# Point mutations in a minibinder against an HTH hxlR-type domain-containing protein

The target was an HTH hxlR-type domain-containing protein from Pseudomonadota.

Target sequence: MQRKRLGEDPCPIARSLDVIGDWWSLLIVREAMQGTCRFSDFQQHLGLARNILSTRLRKLVEQGVLETQPSAERGDHKEYHLTAKGRGLDPVLRALYAWGKEHLFAEA

Starting binder sequence: SLEEEERRIRRTKERLMKGATREMHRIERELEETSDGAERAELQRRLAEAGIIYIVLSFMKQEALEEARRRAS

A model of the two together, with the target as the first chain:
């Protein structure tokens, strides 16, 4: 069997999961949409160990979801920002919000 | 007051979001020690729910502030 990666699967959903294949990746994207851009802020908000967060951020950059930029106000610090591809995940996050609000949160 | 209600909502949401990430971390540690397929599927389902809860809360923080502002007007 030559099928090895979700990104090689003809199914568009499987290909999408290869890009954002874990919940932490989605949470990082949500944080970035809200303006989080520094490693330490992602770490504080998500509670991920340094090596785990570093690996996930690197993968998101390699997949073209995030890009690194030097800080305009702090030139010695790297920032992570959404690309156009990354911003394209907004409808996915809003769908998860709508579903989760309806089904996982108690009625008023 | 509006400002007091806003701060209370923000603190509550932040506490619940931290709780969701703690649950995700706990579940991932359990997955490292679990090989049974059915048990792993249940853990993956719980992981998904915690992730979705985090996402919902992140949106509600903004919505709660907007709702509080409308009530003041």
């Amino acid at each position: 069997m030559q099928r090895k990666r979700l990104g090689e699967d003809p199914c568009p959903i499987a290909r999408s999961l290869d890009v954002i294949g874990d919940w932490w990746s989605l949470l990082i994207v949500r944080e970035a949409m809200q303006g989080t851009c520094r490693f330490s802020d992602f770490q504080q908000h998500l509670g991920l160990a340094r090596n785990i967060l570093s690996t996930r951020l690197r993968k998101l950059v390699e997949q073209g979801v995030l890009e690194t930029q030097p800080s305009a106000e702090r030139g010695d610090h790297k920032e992570y920002h959404l690309t156009a591809k990354g911003r394209g995940l907004d409808p996915v996050l809003r769908a998860l919000y709508a579903w989760g609000k309806e089904h996982l949160f108690a009625e008023a | 007051s509006l400002e007091e209600e806003e701060r209370r909502i923000r603190r509550t949401k932040e506490r619940l979001m931290k709780g969701a990430t703690r649950e995700m971390h706990r579940i991932e540690r359990e997955l490292e020690e679990t090989s049974d397929g059915a048990e792993r599927a249940e853990l993956q389902r719980r992981l998904a729910e915690a992730g979705i809860i985090y996402i919902v809360l992140s949106f509600m923080k903004q919505e709660a502030l907007e709702e509080a502002r409308r009530r003041a007007s």

Nothing was measured in the laboratory; all structures and effects on binding were computed.

1. The binder mutation A48L ranked worse than the starting sequence, which served as the reference until another design surpassed it. In the binder's second helix, A48 lay against target W23, and leucine met the same residue. Binder I55 also gained a contact with target Y97, so the contacts alone did not explain the decline. The space beside the tryptophan may have suited a methyl group better than a bulkier side chain.

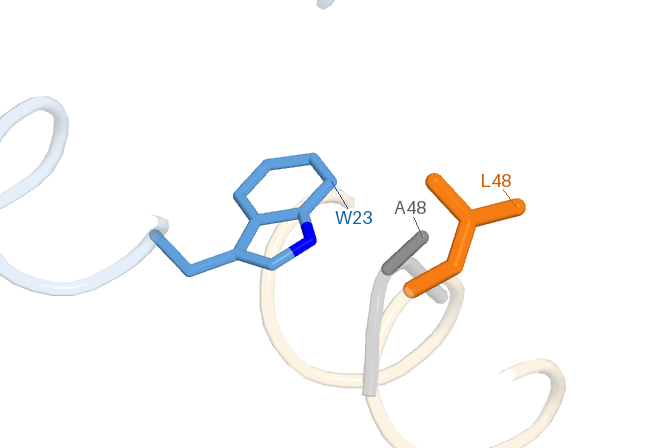
Binder mutation A48L beside target W23, with the old side chain in gray, the new one in orange and the target in blue. Here and below, any dashes link polar atoms that lie close in one sampled model; the description keeps to bonds found in a majority of the models.

2. I52E was strongly disfavored by the calculation. In the reference, this second-helix isoleucine nestled among target W23, L96, W99 and L104; with glutamate, no reliable arrangement of the complex was found. Burying a carboxylate among nonpolar side chains strips it of water without supplying a charged partner, which probably accounted for the penalty.

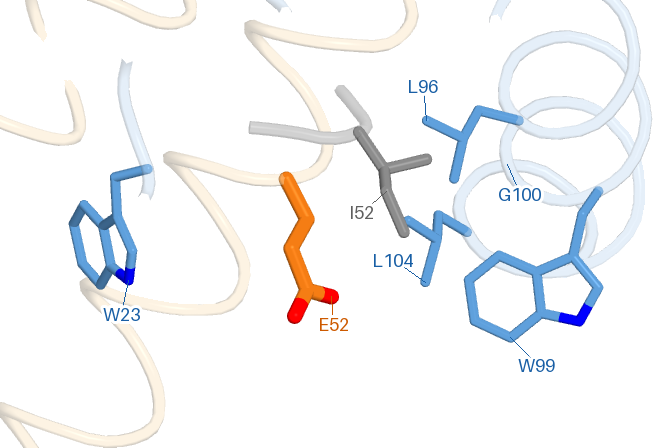
Binder mutation I52E among target W23, L96, W99, G100 and L104.

3. G51A outperformed the reference in silico. Glycine in the second helix had only grazed target W23 and L27, whereas alanine rested against W23, and binder I53 gained a contact with target L104. The added methyl group plausibly filled a small gap, and alanine's greater preference for helices may also have helped. This design became the reference, and G51A was carried forward.

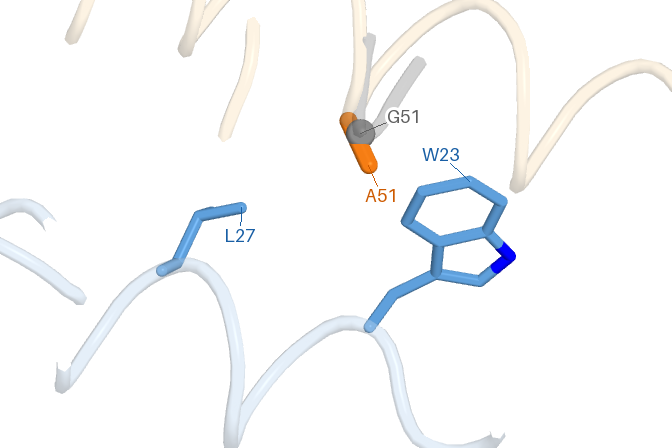
Binder mutation G51A with target W23 and L27.

4. F59D was predicted to be severely damaging. Phenylalanine, farther along the second helix, had touched target R30, L93, R94 and Y97. Aspartate kept R30 and Y97 and formed a salt bridge with the arginine, while binder M60 reached target F105. However, binder S58 lost its packing and backbone hydrogen bond with target R30, and binder E63 lost its hydrogen bond to target Y97. The new ion pair apparently could not repay the cost of placing a charge on a largely nonpolar patch and disturbing its neighbors.

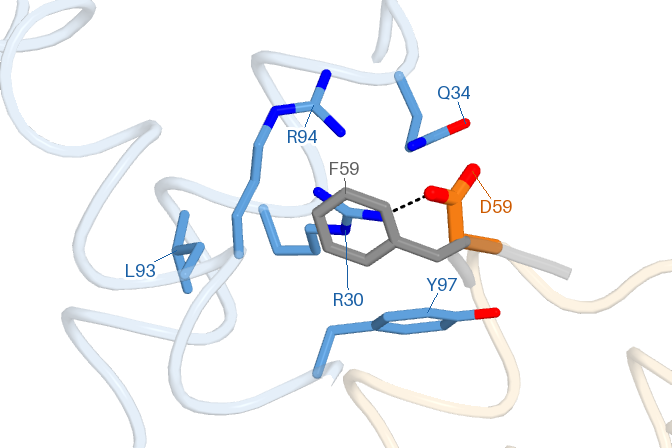
Binder mutation F59D with target R30, Q34, L93, R94 and Y97.

5. With I52L, the design underperformed in silico. Leucine reached the same target residues as isoleucine, namely W23, L96, W99 and L104, but the adjacent binder residue I53 lost contact with target L104. Because the two side chains are isomers that differ in where they branch, the result suggested that this pocket was sensitive to shape as well as hydrophobicity.

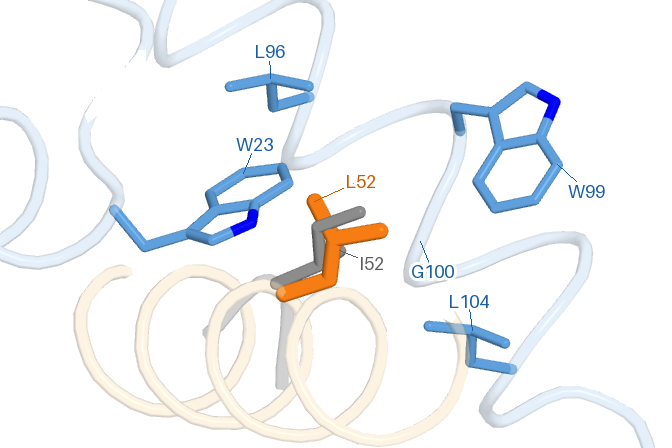
Binder mutation I52L surrounded by target W23, L96, W99, G100 and L104.

6. E30A left the ranking essentially unchanged. Neither glutamate nor alanine at this position in the binder's first helix made a lasting contact with the target. The hydrogen bond between binder E63 and target Y97 disappeared without evident cost, suggesting that it contributed little. The mutation was not kept.

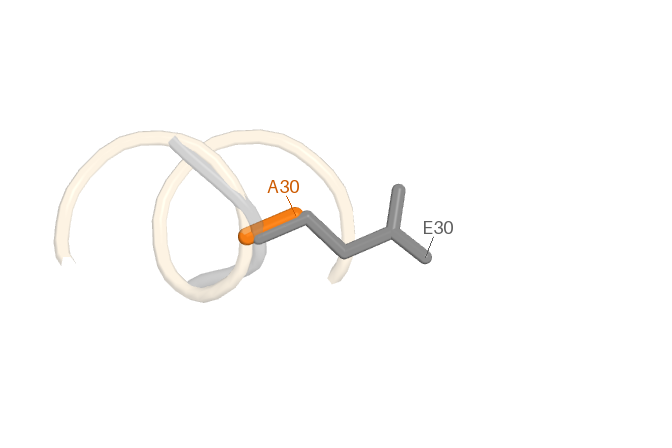
Binder mutation E30A, with no target residue near enough to be drawn.

7. The calculation disfavored M24I. From the first helix, the binder's methionine had spanned target W24 and L27. Isoleucine retained only the tryptophan, and binder T21 also lost its contact with that ring. A shorter side chain branched close to the backbone probably could not reproduce the reach and flexibility of methionine, despite being similarly nonpolar.

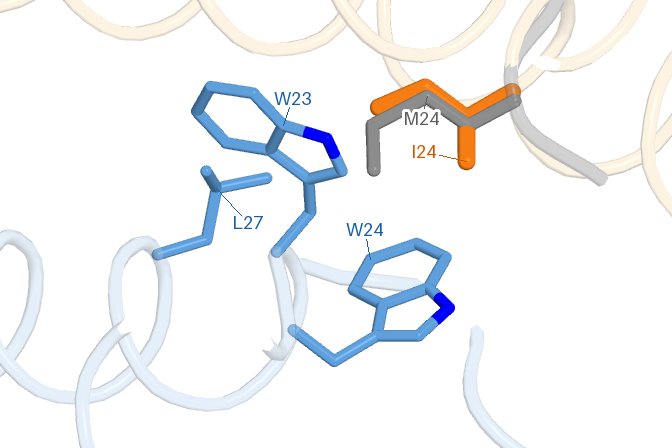
Binder mutation M24I near target W23, W24 and L27.

8. I52G was predicted to destabilize the complex greatly. Glycine preserved none of the isoleucine's contacts with target W23, L96, W99 and L104. The loss spread along the second helix, as binder E49 parted from target L104 and binder I53 from both L104 and F105. Removing the side chain probably left the hydrophobic pocket empty, and the flexibility of glycine may have loosened the helix as well.

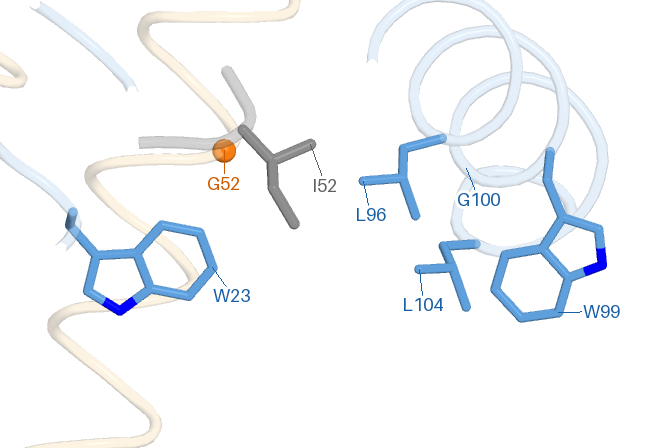
Binder mutation I52G with target W23, L96, W99, G100 and L104.

9. The design carrying I55Y ranked far worse than the reference. I55, in the second helix, had fitted against target L27 and L93, but the tyrosine variant could not be placed on the target with any certainty. A likely explanation was that a long, rigid ring ending in a hydroxyl group was too large or too polar for a site lined by leucines.

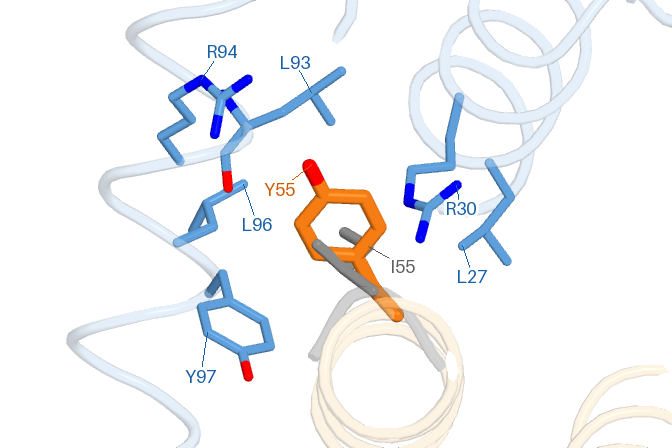
Binder mutation I55Y among target L27, R30, L93, R94, L96 and Y97.

10. Q62A was predicted to be tolerated, with no clear gain or loss. The glutamine, late in the second helix, had only brushed target R30, and alanine made no persistent contact. Such a glancing polar interaction at the edge of the interface seemed dispensable. The reference stayed as it was.

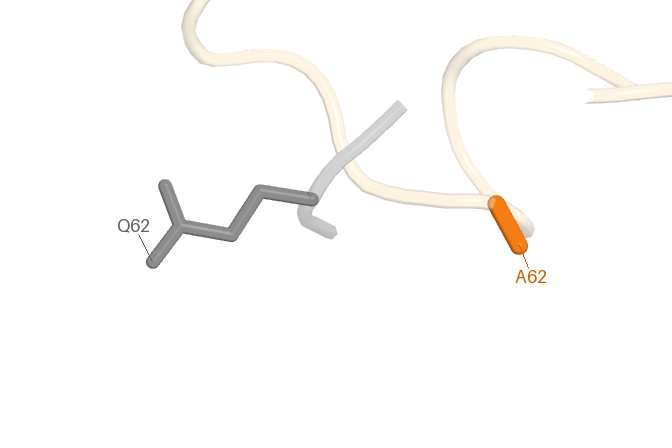
Binder mutation Q62A, with the old binder superimposed on the new pose and no target residue close enough to show.

11. E3A ranked about level with the reference and was not adopted. This position lay near the start of the binder's first helix, where neither side chain engaged the target steadily. Removing a charge away from the binding surface apparently mattered little.

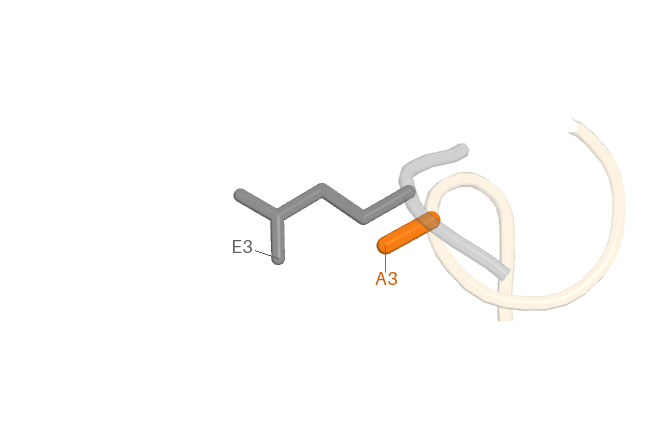
Binder mutation E3A, with the old binder overlaid on the new pose and no target residue within drawing range.

12. F59L underperformed the reference in silico. Leucine maintained contact with target R30 and Y97 but not with L93 or R94. Binder S58 lost its backbone hydrogen bond with target R30 and gained a hydrogen bond to target Q34, while binder E63 formed a salt bridge with target R94. Leucine may have fitted this surface less well than the aromatic ring, and the added polar interactions evidently did not make up the difference.

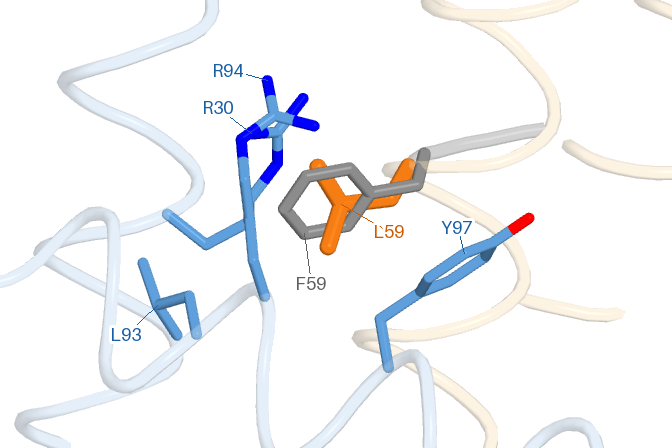
Binder mutation F59L beside target R30, L93, R94 and Y97.

13. A large predicted destabilization followed M24R. Arginine still touched target L27 and formed a hydrogen bond to the backbone of target L46, but it gave up target W24. Binder T21 and H25 also lost that tryptophan, and H25 lost its own hydrogen bond to the L46 backbone. The charged side chain appeared to displace the histidine and unsettle the first helix's hold on the target. As with M24I, a poorer rank accompanied reduced packing around target W24.

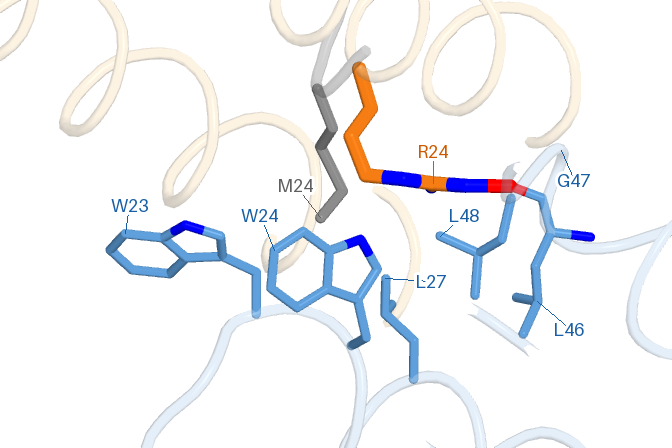
Binder mutation M24R with target W23, W24, L27, L46, G47 and L48.

14. The calculation was indifferent to K18E. Lysine in the first helix had donated a hydrogen bond to the backbone of target Q44, whereas glutamate found no regular partner. A peripheral hydrogen bond from a flexible side chain competes with water, which may explain why even a charge reversal had so little effect. The reference retained K18.

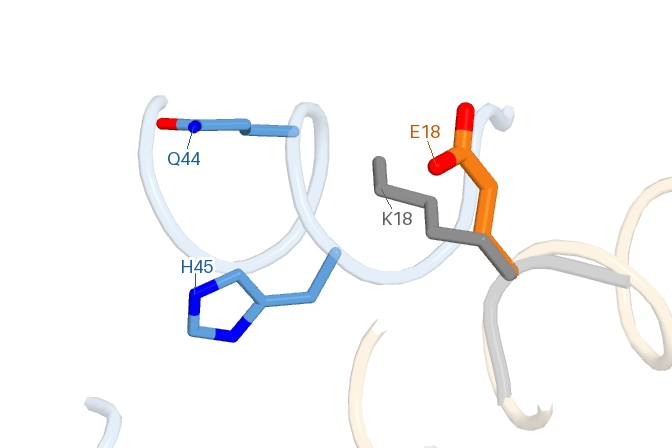
Binder mutation K18E near target Q44 and H45.

15. L57I was predicted to be neutral and was not carried forward. Both side chains leaned on target F105 from the second helix, and no other contact changed. Unlike position 52, this site accepted either isomer, perhaps because lying against a single ring demands less precision than filling a pocket.

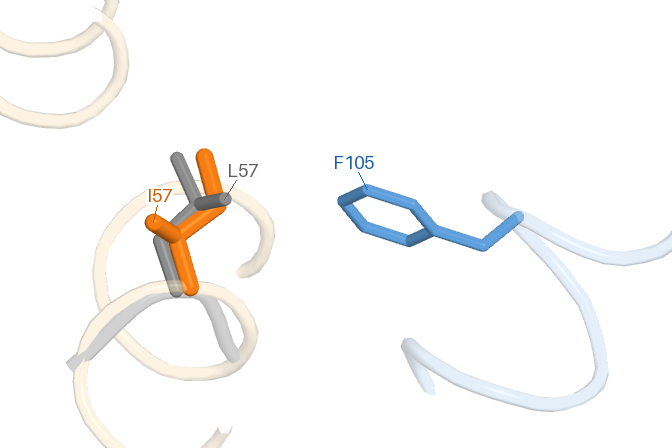
Binder mutation L57I next to target F105.

16. A51Y ranked far below the reference. Alanine had contacted target W23, and tyrosine extended to L26 and L27 as well. At the same time, binder I52 lost target W23 and W99, and binder I53 lost target L104. The ring probably wedged the second helix away from its seat, gaining contacts at the expense of its neighbors. Taken with G51A, this suggested room for a methyl group but not for a large aromatic side chain.

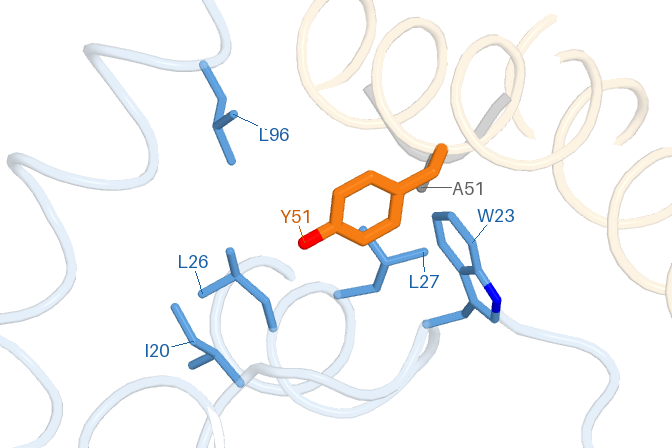
Binder mutation A51Y among target I20, W23, L26, L27 and L96.

17. F59I was predicted to be advantageous. Isoleucine contacted target R30 and Y97 while relinquishing L93 and R94, and binder V56 lost its contact with target K101. These changes did not explain the improvement, particularly as leucine and aspartate had touched the same target residues and ranked worse. A nonpolar side chain branched near the backbone may simply have fitted more closely. F59I joined G51A in the new reference.

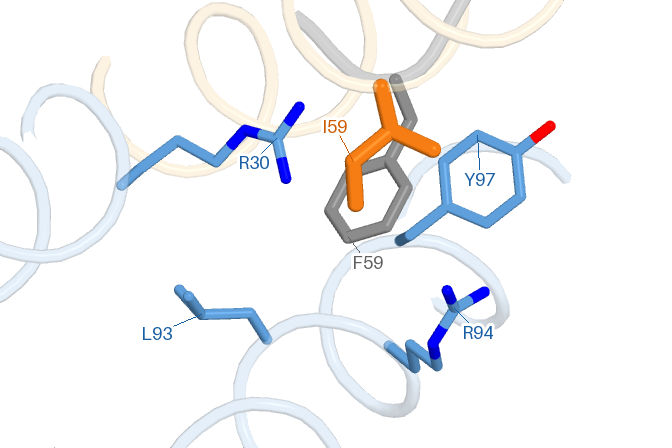
Binder mutation F59I with target R30, L93, R94 and Y97.

18. Y54P underperformed in silico by a wide margin. The binder's tyrosine had lain against target L27 and L46 and formed a hydrogen bond with target E31; the proline variant yielded no dependable model of the complex. Proline offers neither the aromatic surface nor the hydroxyl group, and it lacks the amide hydrogen needed for regular helical bonding. It probably distorted the second helix in the middle of the binding surface, and the mutation was discarded.

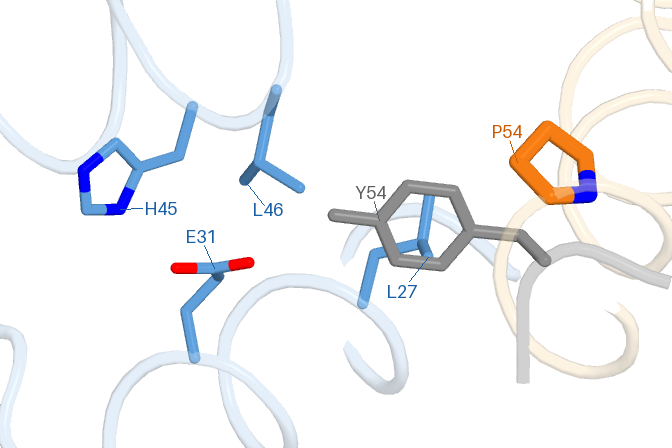
Binder mutation Y54P with target L27, E31, H45 and L46.

The best design overall was G51A+F59I. It ranked far better than the starting binder, and its interface was predicted with confidence.

Final binder sequence: SLEEEERRIRRTKERLMKGATREMHRIERELEETSDGAERAELQRRLAEAAIIYIVLSIMKQEALEEARRRAS

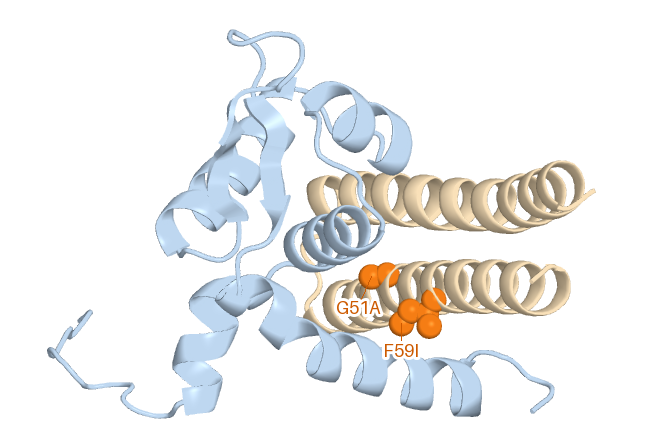
The whole final complex, with the target in pale blue, the binder in pale orange and the side chains changed by G51A+F59I as orange spheres.

For this target, the predictions favored a binder whose second helix presented a closely fitted nonpolar face. Isoleucine was the best residue tried at position 52, in the pocket formed by target W23, L96, W99 and L104, and was preferred to tyrosine at position 55, against target L27 and L93. Beside target W23, alanine was favored at binder positions 48 and 51. Position 59 did best with isoleucine against target R30 and Y97, while binder Y54 combined ring packing with a hydrogen bond to target E31. On the first helix, flexible, nonpolar M24 was preferred, joining binder T21, H25 and E28 around target W24.

The calculations disfavored charged residues at binder positions 24, 52 and 59, added bulk at 48, 51 and 55, glycine at 51 or 52, and proline at 54. Even conservative replacements carried a predicted cost at 24 and 52, as did leucine at 59, whereas the mutations tried at 3, 18, 30, 57 and 62 made little difference. Overall, the predictions favored side chains of suitable size and shape that preserved the packing around the target's tryptophans, over those that added contacts while displacing their neighbors.